Q: What chemical problem does this site pose for a binder?

A: The target, isoform 1 of putative WASP homolog-associated protein with actin, membranes and microtubules-like protein 1, presents a long helical surface where greasy side chains lie among charged ones. A binder has to cover the former while accommodating the latter. All structures and binding effects here are computed, and none is measured in a laboratory.

Q: The target sequence is: MQKEMEQDVKRFGQAAWATAIPRLEKLKLMLAQETLQLMRAKELCLNHKRAEIQGKMEDLPEQEKNINVVDELAIQFYEIQLELYEVKFEILKNKEILLTTQLDSLERLIKEKQDEVVYYDPCESPEELSH

The starting design, a 67-residue minibinder with two helices, is: SRRRRRLRRRIQRSKFRVLEILRELFSELIRIIRAADDGDINDDDREFIEDILAEIARVMRILRRSR

Structure prediction before any mutation:
Amino acid sequence: MQKEMEQDVKRFGQAAWATAIPRLEKLKLMLAQETLQLMRAKELCLNHKRAEIQGKMEDLPEQEKNINVVDELAIQFYEIQLELYEVKFEILKNKEILLTTQLDSLERLIKEKQDEVVYYDPCESPEELSH
Amino acid sequence: SRRRRRLRRRIQRSKFRVLEILRELFSELIRIIRAADDGDINDDDREFIEDILAEIARVMRILRRSR
Repeated sequence: MQKEMEQDVKRFGQAAWATAIPRLEKLKLMLAQETLQLMRAKELCLNHKRAEIQGKMEDLPEQEKNINVVDELAIQFYEIQLELYEVKFEILKNKEILLTTQLDSLERLIKEKQDEVVYYDPCESPEELSH
Repeated sequence: SRRRRRLRRRIQRSKFRVLEILRELFSELIRIIRAADDGDINDDDREFIEDILAEIARVMRILRRSR
């Protein structure tokens, strides 16, 4: 009697796990897609900011191109370039995760179809296998 | 500029959507952990959960840096 209750708890846990995995895969895919869109939007914003700083450097009159003004703009440009590299790295990482997540989902679907075929296939008649 | 202001609002909307997905992931993980407390999970499923936790941590770092 206690053994039967313990077995029922195990079966419930396995069933809950099996129903949760497809949902977790969907949520992981959605997370990767939205994070990629966020990073792309940030990249566009940074590209605009970089262009504005570059324009300020080009619009400086020769008389006002002293070392302090040039250094300040160069620091801002460098900081934006570093942030752009970080965003580009995250974009690549999100693309890798998105591709990997899609491949894992397809492999699971293929495995499910193979298991489904085994249930339906000509082996449904034990006499075909006759020993 | 107006274009940069539009992009900043787009970024904020994307951050809220990412947070919503993270909330659903946390809720689902807590639910399955409670339901599978005594159940066996194989090494592949354990690795899958560990991958999700790693992605949550990475995305949380992205959100912190975006503010």

What would you expect from R3T with I21H in the binder?

A: Expect much weaker binding. R3 only grazes target H48, whereas I21 in the first helix rests against target M30, L31 and E34. The variant has no reliable pose. Polar histidine may suit that largely greasy patch poorly, though the changes are not separated.

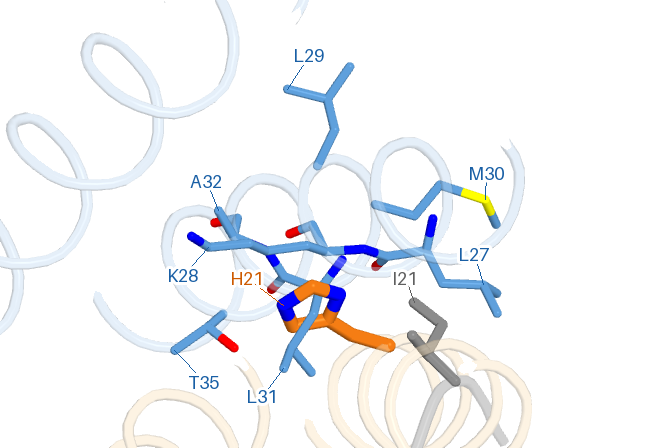
I21H overlaid on the earlier pose near target M30 and L31, with the old side chain gray, the new one orange and target residues blue. Dashes in these pictures mark polar contacts in a single prediction; the description keeps to bonds found in a majority of the models.

Q: Is I41K with R58L better, worse or a tie?

A: Far worse, by prediction, with no dependable placement. Loop residue I41 has no steady target contact. R58, in the second helix, forms a salt bridge with target E90, hydrogen-bonds to N94 and leans on K93. Leucine cannot make those polar bonds, a plausible cost, but I41K may also contribute.

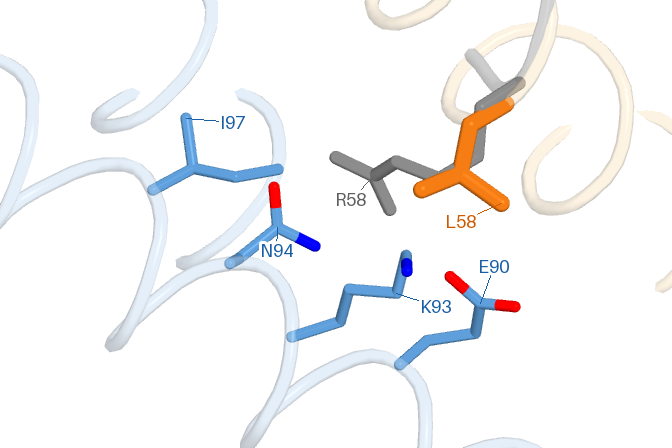
R58L overlaid on the earlier pose near target E90, K93 and N94.

Q: Does I32M with I41M help or harm binding?

A: It is predicted to harm, and the pose becomes uncertain. I32, late in the first helix, nestles against target A16, W17 and A20. Flexible methionine may fit there less well than branched isoleucine, or the loop may depend on I41.

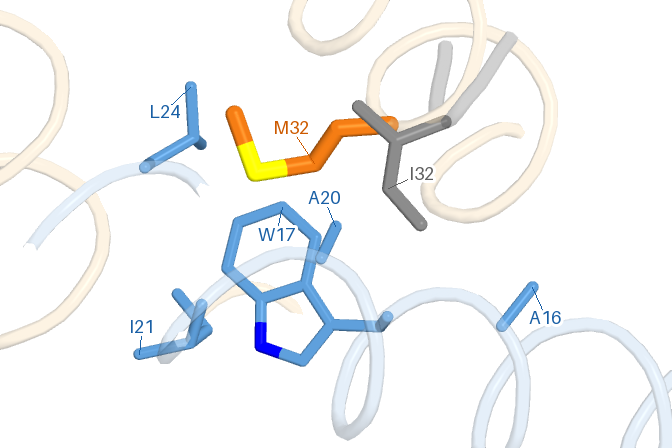
I32M beside target A16, W17 and A20.

Q: What should I expect from A36I?

A: Weaker binding, probably. Loop residue A36 just brushes target G13, and with isoleucine the model finds no convincing pose. The extra bulk may be awkward in this sequence, but the contacts do not establish why.

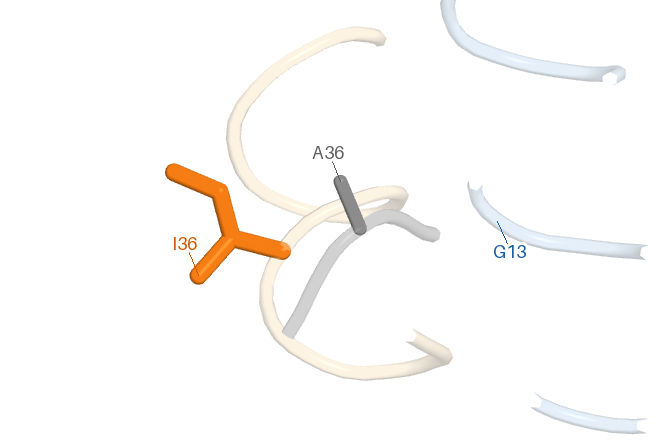
A36I overlaid on the earlier pose near target G13.

Q: How would you tag I41L with D51K?

A: Far worse in the prediction, with no trustworthy pose. D51, in the second helix, sits at the edge of target K28, so reversing its charge could bring repulsion. Yet every variant replacing I41 fares badly, always with another change, leaving the cause open.

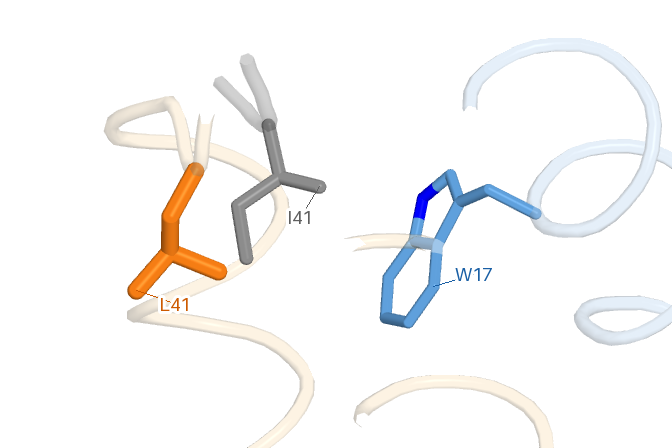
I41L overlaid on the earlier pose near target W17.

Q: Tell me plainly whether L22V with A35L helps or harms.

A: It helps predicted binding. In the first helix, position 22 goes from packing against target L31 to skimming it. Position 35, previously just within reach of target F12, G13 and A16, now settles against A16. That added nonpolar contact may explain the gain, though neither change is isolated. Both enter the parent sequence.

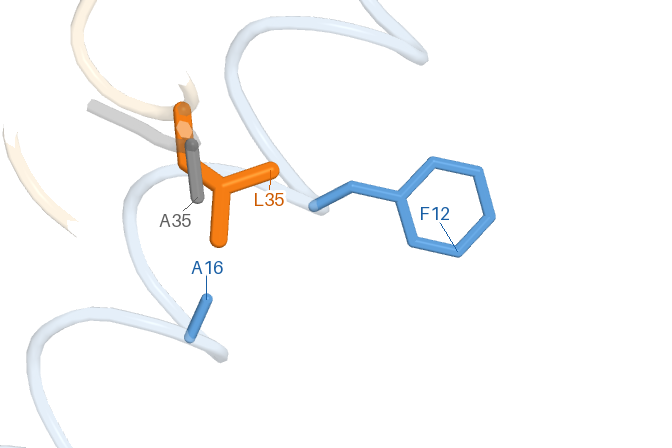
A35L beside target F12 and A16.

Q: What would D40N with I62Q do?

A: Expect weaker binding. Loop position 40 loses its faint contact with target K10. In the second helix, Q62 keeps isoleucine's contact with target M39, reaches E90 and hydrogen-bonds to K42, but binder R58 loses its bond to target N94. New hydrogen bonds need not mean a net gain.

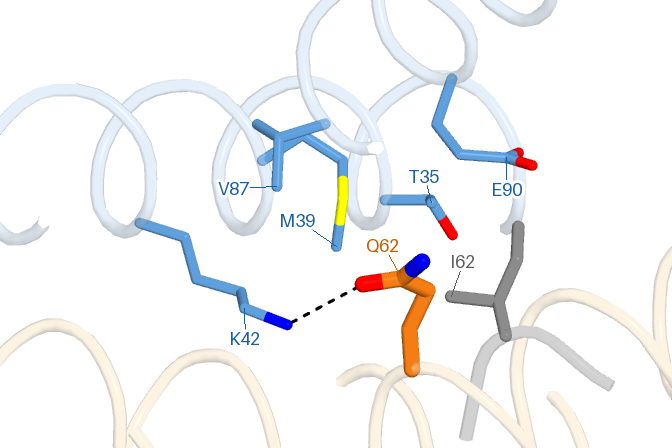
I62Q among target M39, K42 and E90.

Q: Better, worse or tie for V18T?

A: Far worse, as modelled. V18 lies against target E34 midway along the first helix, and the threonine variant cannot be placed reliably. The two residues have similar shapes, so burying a hydroxyl in place of a methyl is a likely cost.

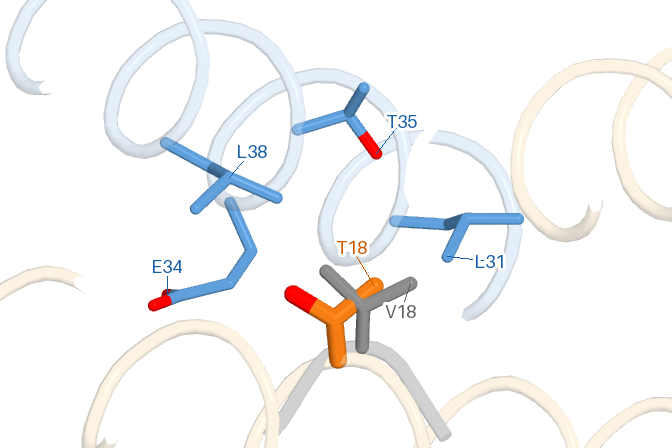
V18T among target L31, E34 and L38.

Q: Does S1H with E28F help or harm?

A: It harms predicted binding greatly, leaving no clear pose. Terminal S1 hydrogen-bonds to target E52. E28, in the first helix, touches target R23 and L24 and forms a salt bridge with R23. Phenylalanine removes that charge pairing and adds bulk, although either change could be responsible.

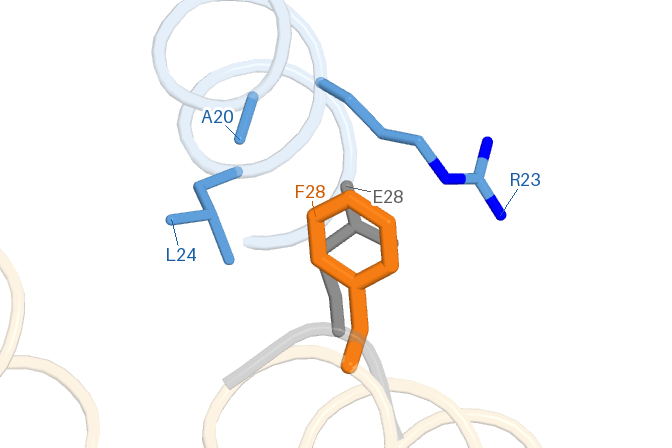
E28F overlaid on the earlier pose near target R23 and L24.

Q: What do you expect of I62E?

A: Much weaker binding is likely. I62 rests on target M39, while the glutamate variant has no settled pose. A negative charge beside greasy M39 and acidic target E90 is probably unfavorable. Together with the glutamine variant, this suggests a nonpolar preference.

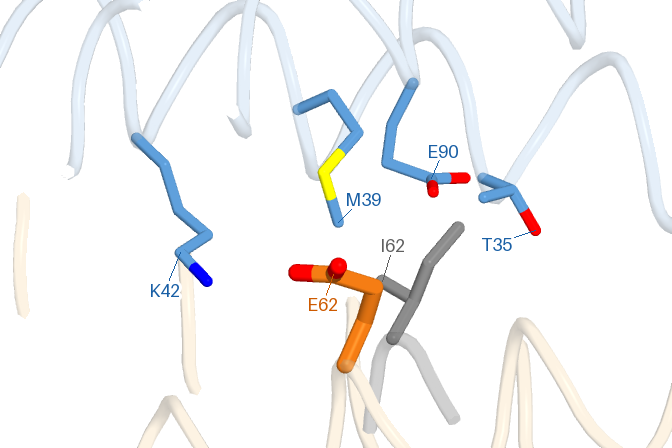
I62E near target M39, K42 and E90.

Q: Which tag fits V22T?

A: A predicted tie, so the parent sequence stays. Both side chains only skim target L31. Elsewhere, binder I11 shifts from target L38 to C45, binder S14 and V18 gain contacts with L38, and binder R4 and E55 lose packing. A hydroxyl seems easier to accept at this lightly engaged position than at 18.

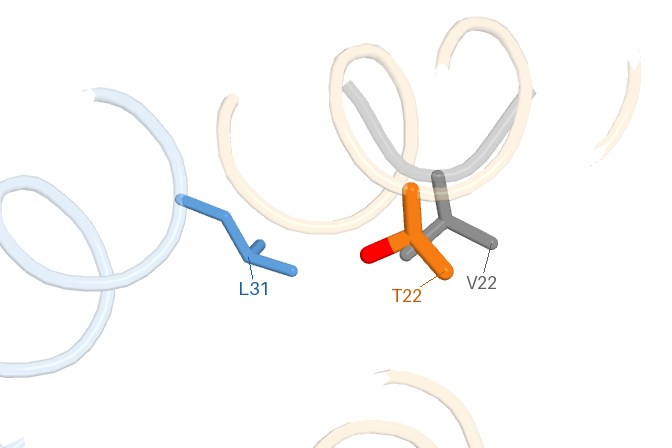
V22T beside target L31.

Q: Does A36I help or harm on the current parent sequence?

A: It helps, by prediction, and is kept. Alanine has no steady target contact here, while isoleucine reaches target G13 and W17, and binder I32 gains contact with A16. The same change hurt earlier, so L22V and A35L apparently alter how the loop's extra bulk is accommodated.

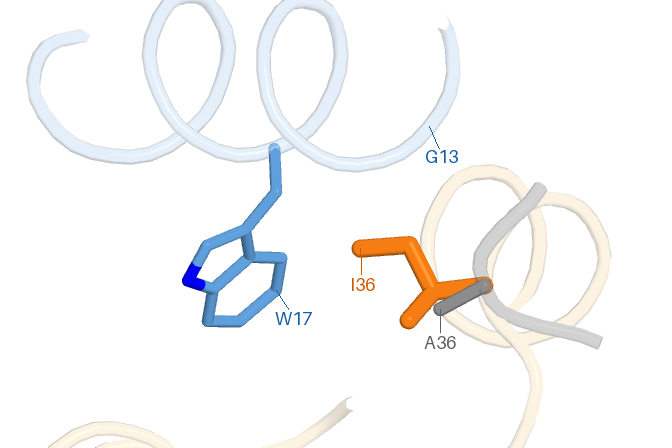
A36I beside target G13 and W17.

Q: What would you expect from L29K with I36R?

A: Roughly unchanged binding, so neither is kept. L29, in the first helix, gives up target L24, and position 36 gives up G13 and W17. Neither new side chain makes steady contact, and binder V22 and I32 also lose packing. The contacts do not explain why this costs so little.

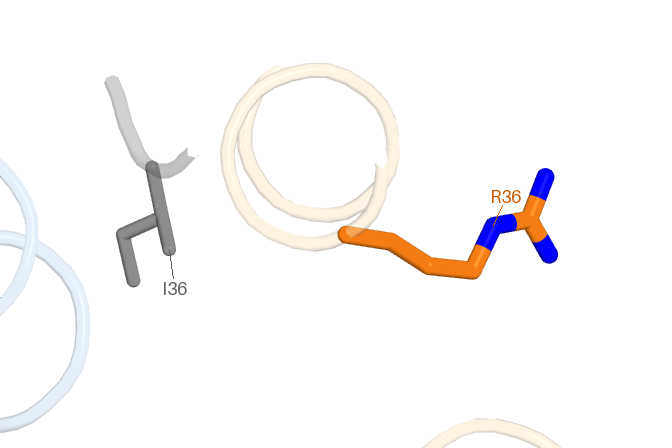
I36R, with the old binder overlaid on the new pose and no target residue near enough to draw.

Q: Is L29Q with E55A better, worse or a tie?

A: Worse, in the model. Position 29 loosens its hold on target L24. Position 55, in the second helix, leaves target I97 and merely grazes L31. Binder S14 gains a hydrogen bond to target E34, but R58 loses its bond to N94. Since the variant with lysine at 29 ties, suspicion leans toward E55A, without proof.

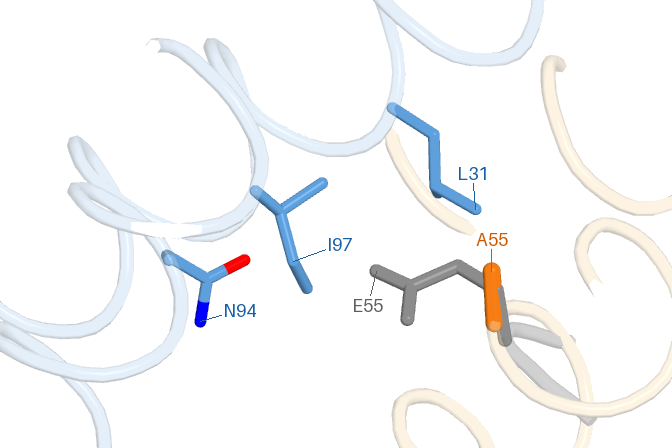
E55A near target L31, N94 and I97.

Q: Does L35R help or harm?

A: It is predicted to harm severely. L35 now lightly touches target G13 and A16, and arginine leaves the pose unresolved. A long, charged side chain probably fits poorly beside this small nonpolar patch.

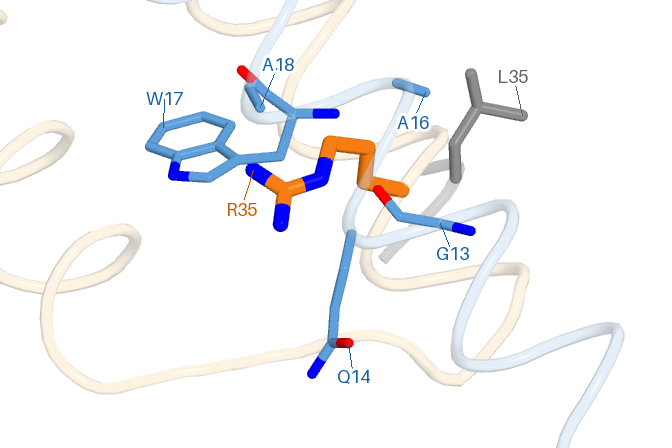
L35R overlaid on the earlier pose near target G13, A16 and W17.

Q: And the expectation for R4K with L35M?

A: About the same binding, leaving the parent sequence in place. Early in the first helix, K4 preserves the salt bridge to target E52, shedding arginine's packing on H48 and K49 and its like-charge proximity to K49. M35 lies against target F12 and A16. Keeping each position's chemical character appears sufficient, though opposing effects could cancel.

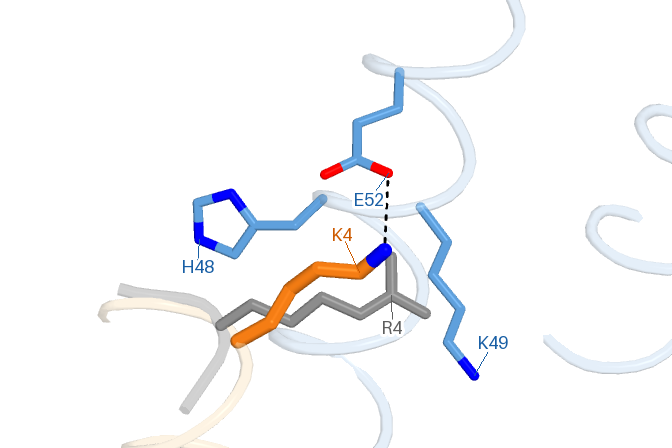
R4K near target H48, K49 and E52.

Q: How would you tag D45M with S66V?

A: Better, as predicted, and both are kept. In the second helix, position 45 gives up its hydrogen bond to target W17 but still lies against the ring. Near the terminus, position 66 trades a hydrogen bond to target K42 for light contact with L38, M39 and K42. Binder R4 stops packing against target K49. Nonpolar cover may suit these patches, but neither change earns the credit alone.

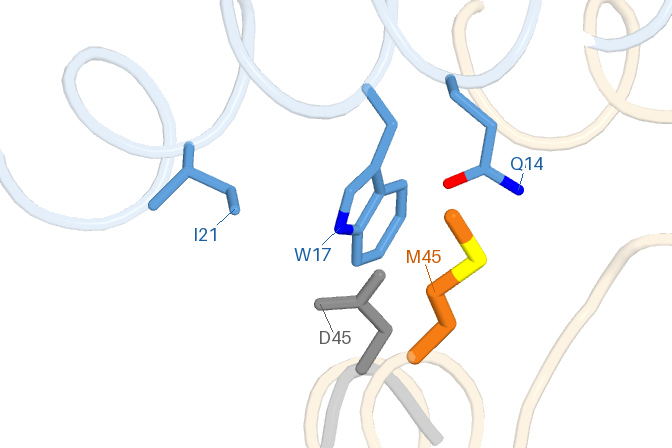
D45M near target Q14, W17 and I21.

Q: Which design is best overall?

A: The one carrying L22V, A35L, A36I, D45M and S66V. It has a confidently modelled interface and is predicted to bind far better than the start.

Its sequence is: SRRRRRLRRRIQRSKFRVLEIVRELFSELIRIIRLIDDGDINDDMREFIEDILAEIARVMRILRRVR

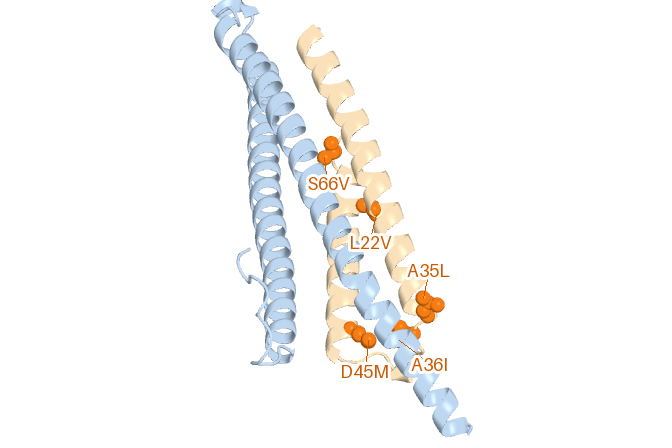
The whole final complex, with the target pale blue, the binder pale orange and side chains that differ from the start as orange spheres.

Q: What does this target want from a binder?

A: The predictions favor a long nonpolar face. Binder L7, I11, V18, I21 and L25 follow the target helix from C45 back to L27, while I32, I36, M45, F48 and I49 gather around target W17. Position 35 suits leucine or methionine, and 62 suits isoleucine against target M39. The benefit of isoleucine at 36 depends on the surrounding sequence.

Around that face, the predictions favor complementary charges: a positive residue at binder position 4 for target E52, and R17, R58 and R65 for target E34, E86 or E90 as each lies nearby, with R58 pairing with E90 and also bonding to N94. Positions 22 and 29 appear more forgiving. The clearest things to avoid are threonine at 18, arginine at 35 and glutamate at 62. Replacing binder I21, E28, I32, I41 or R58 also looks risky, although that evidence comes only from paired changes.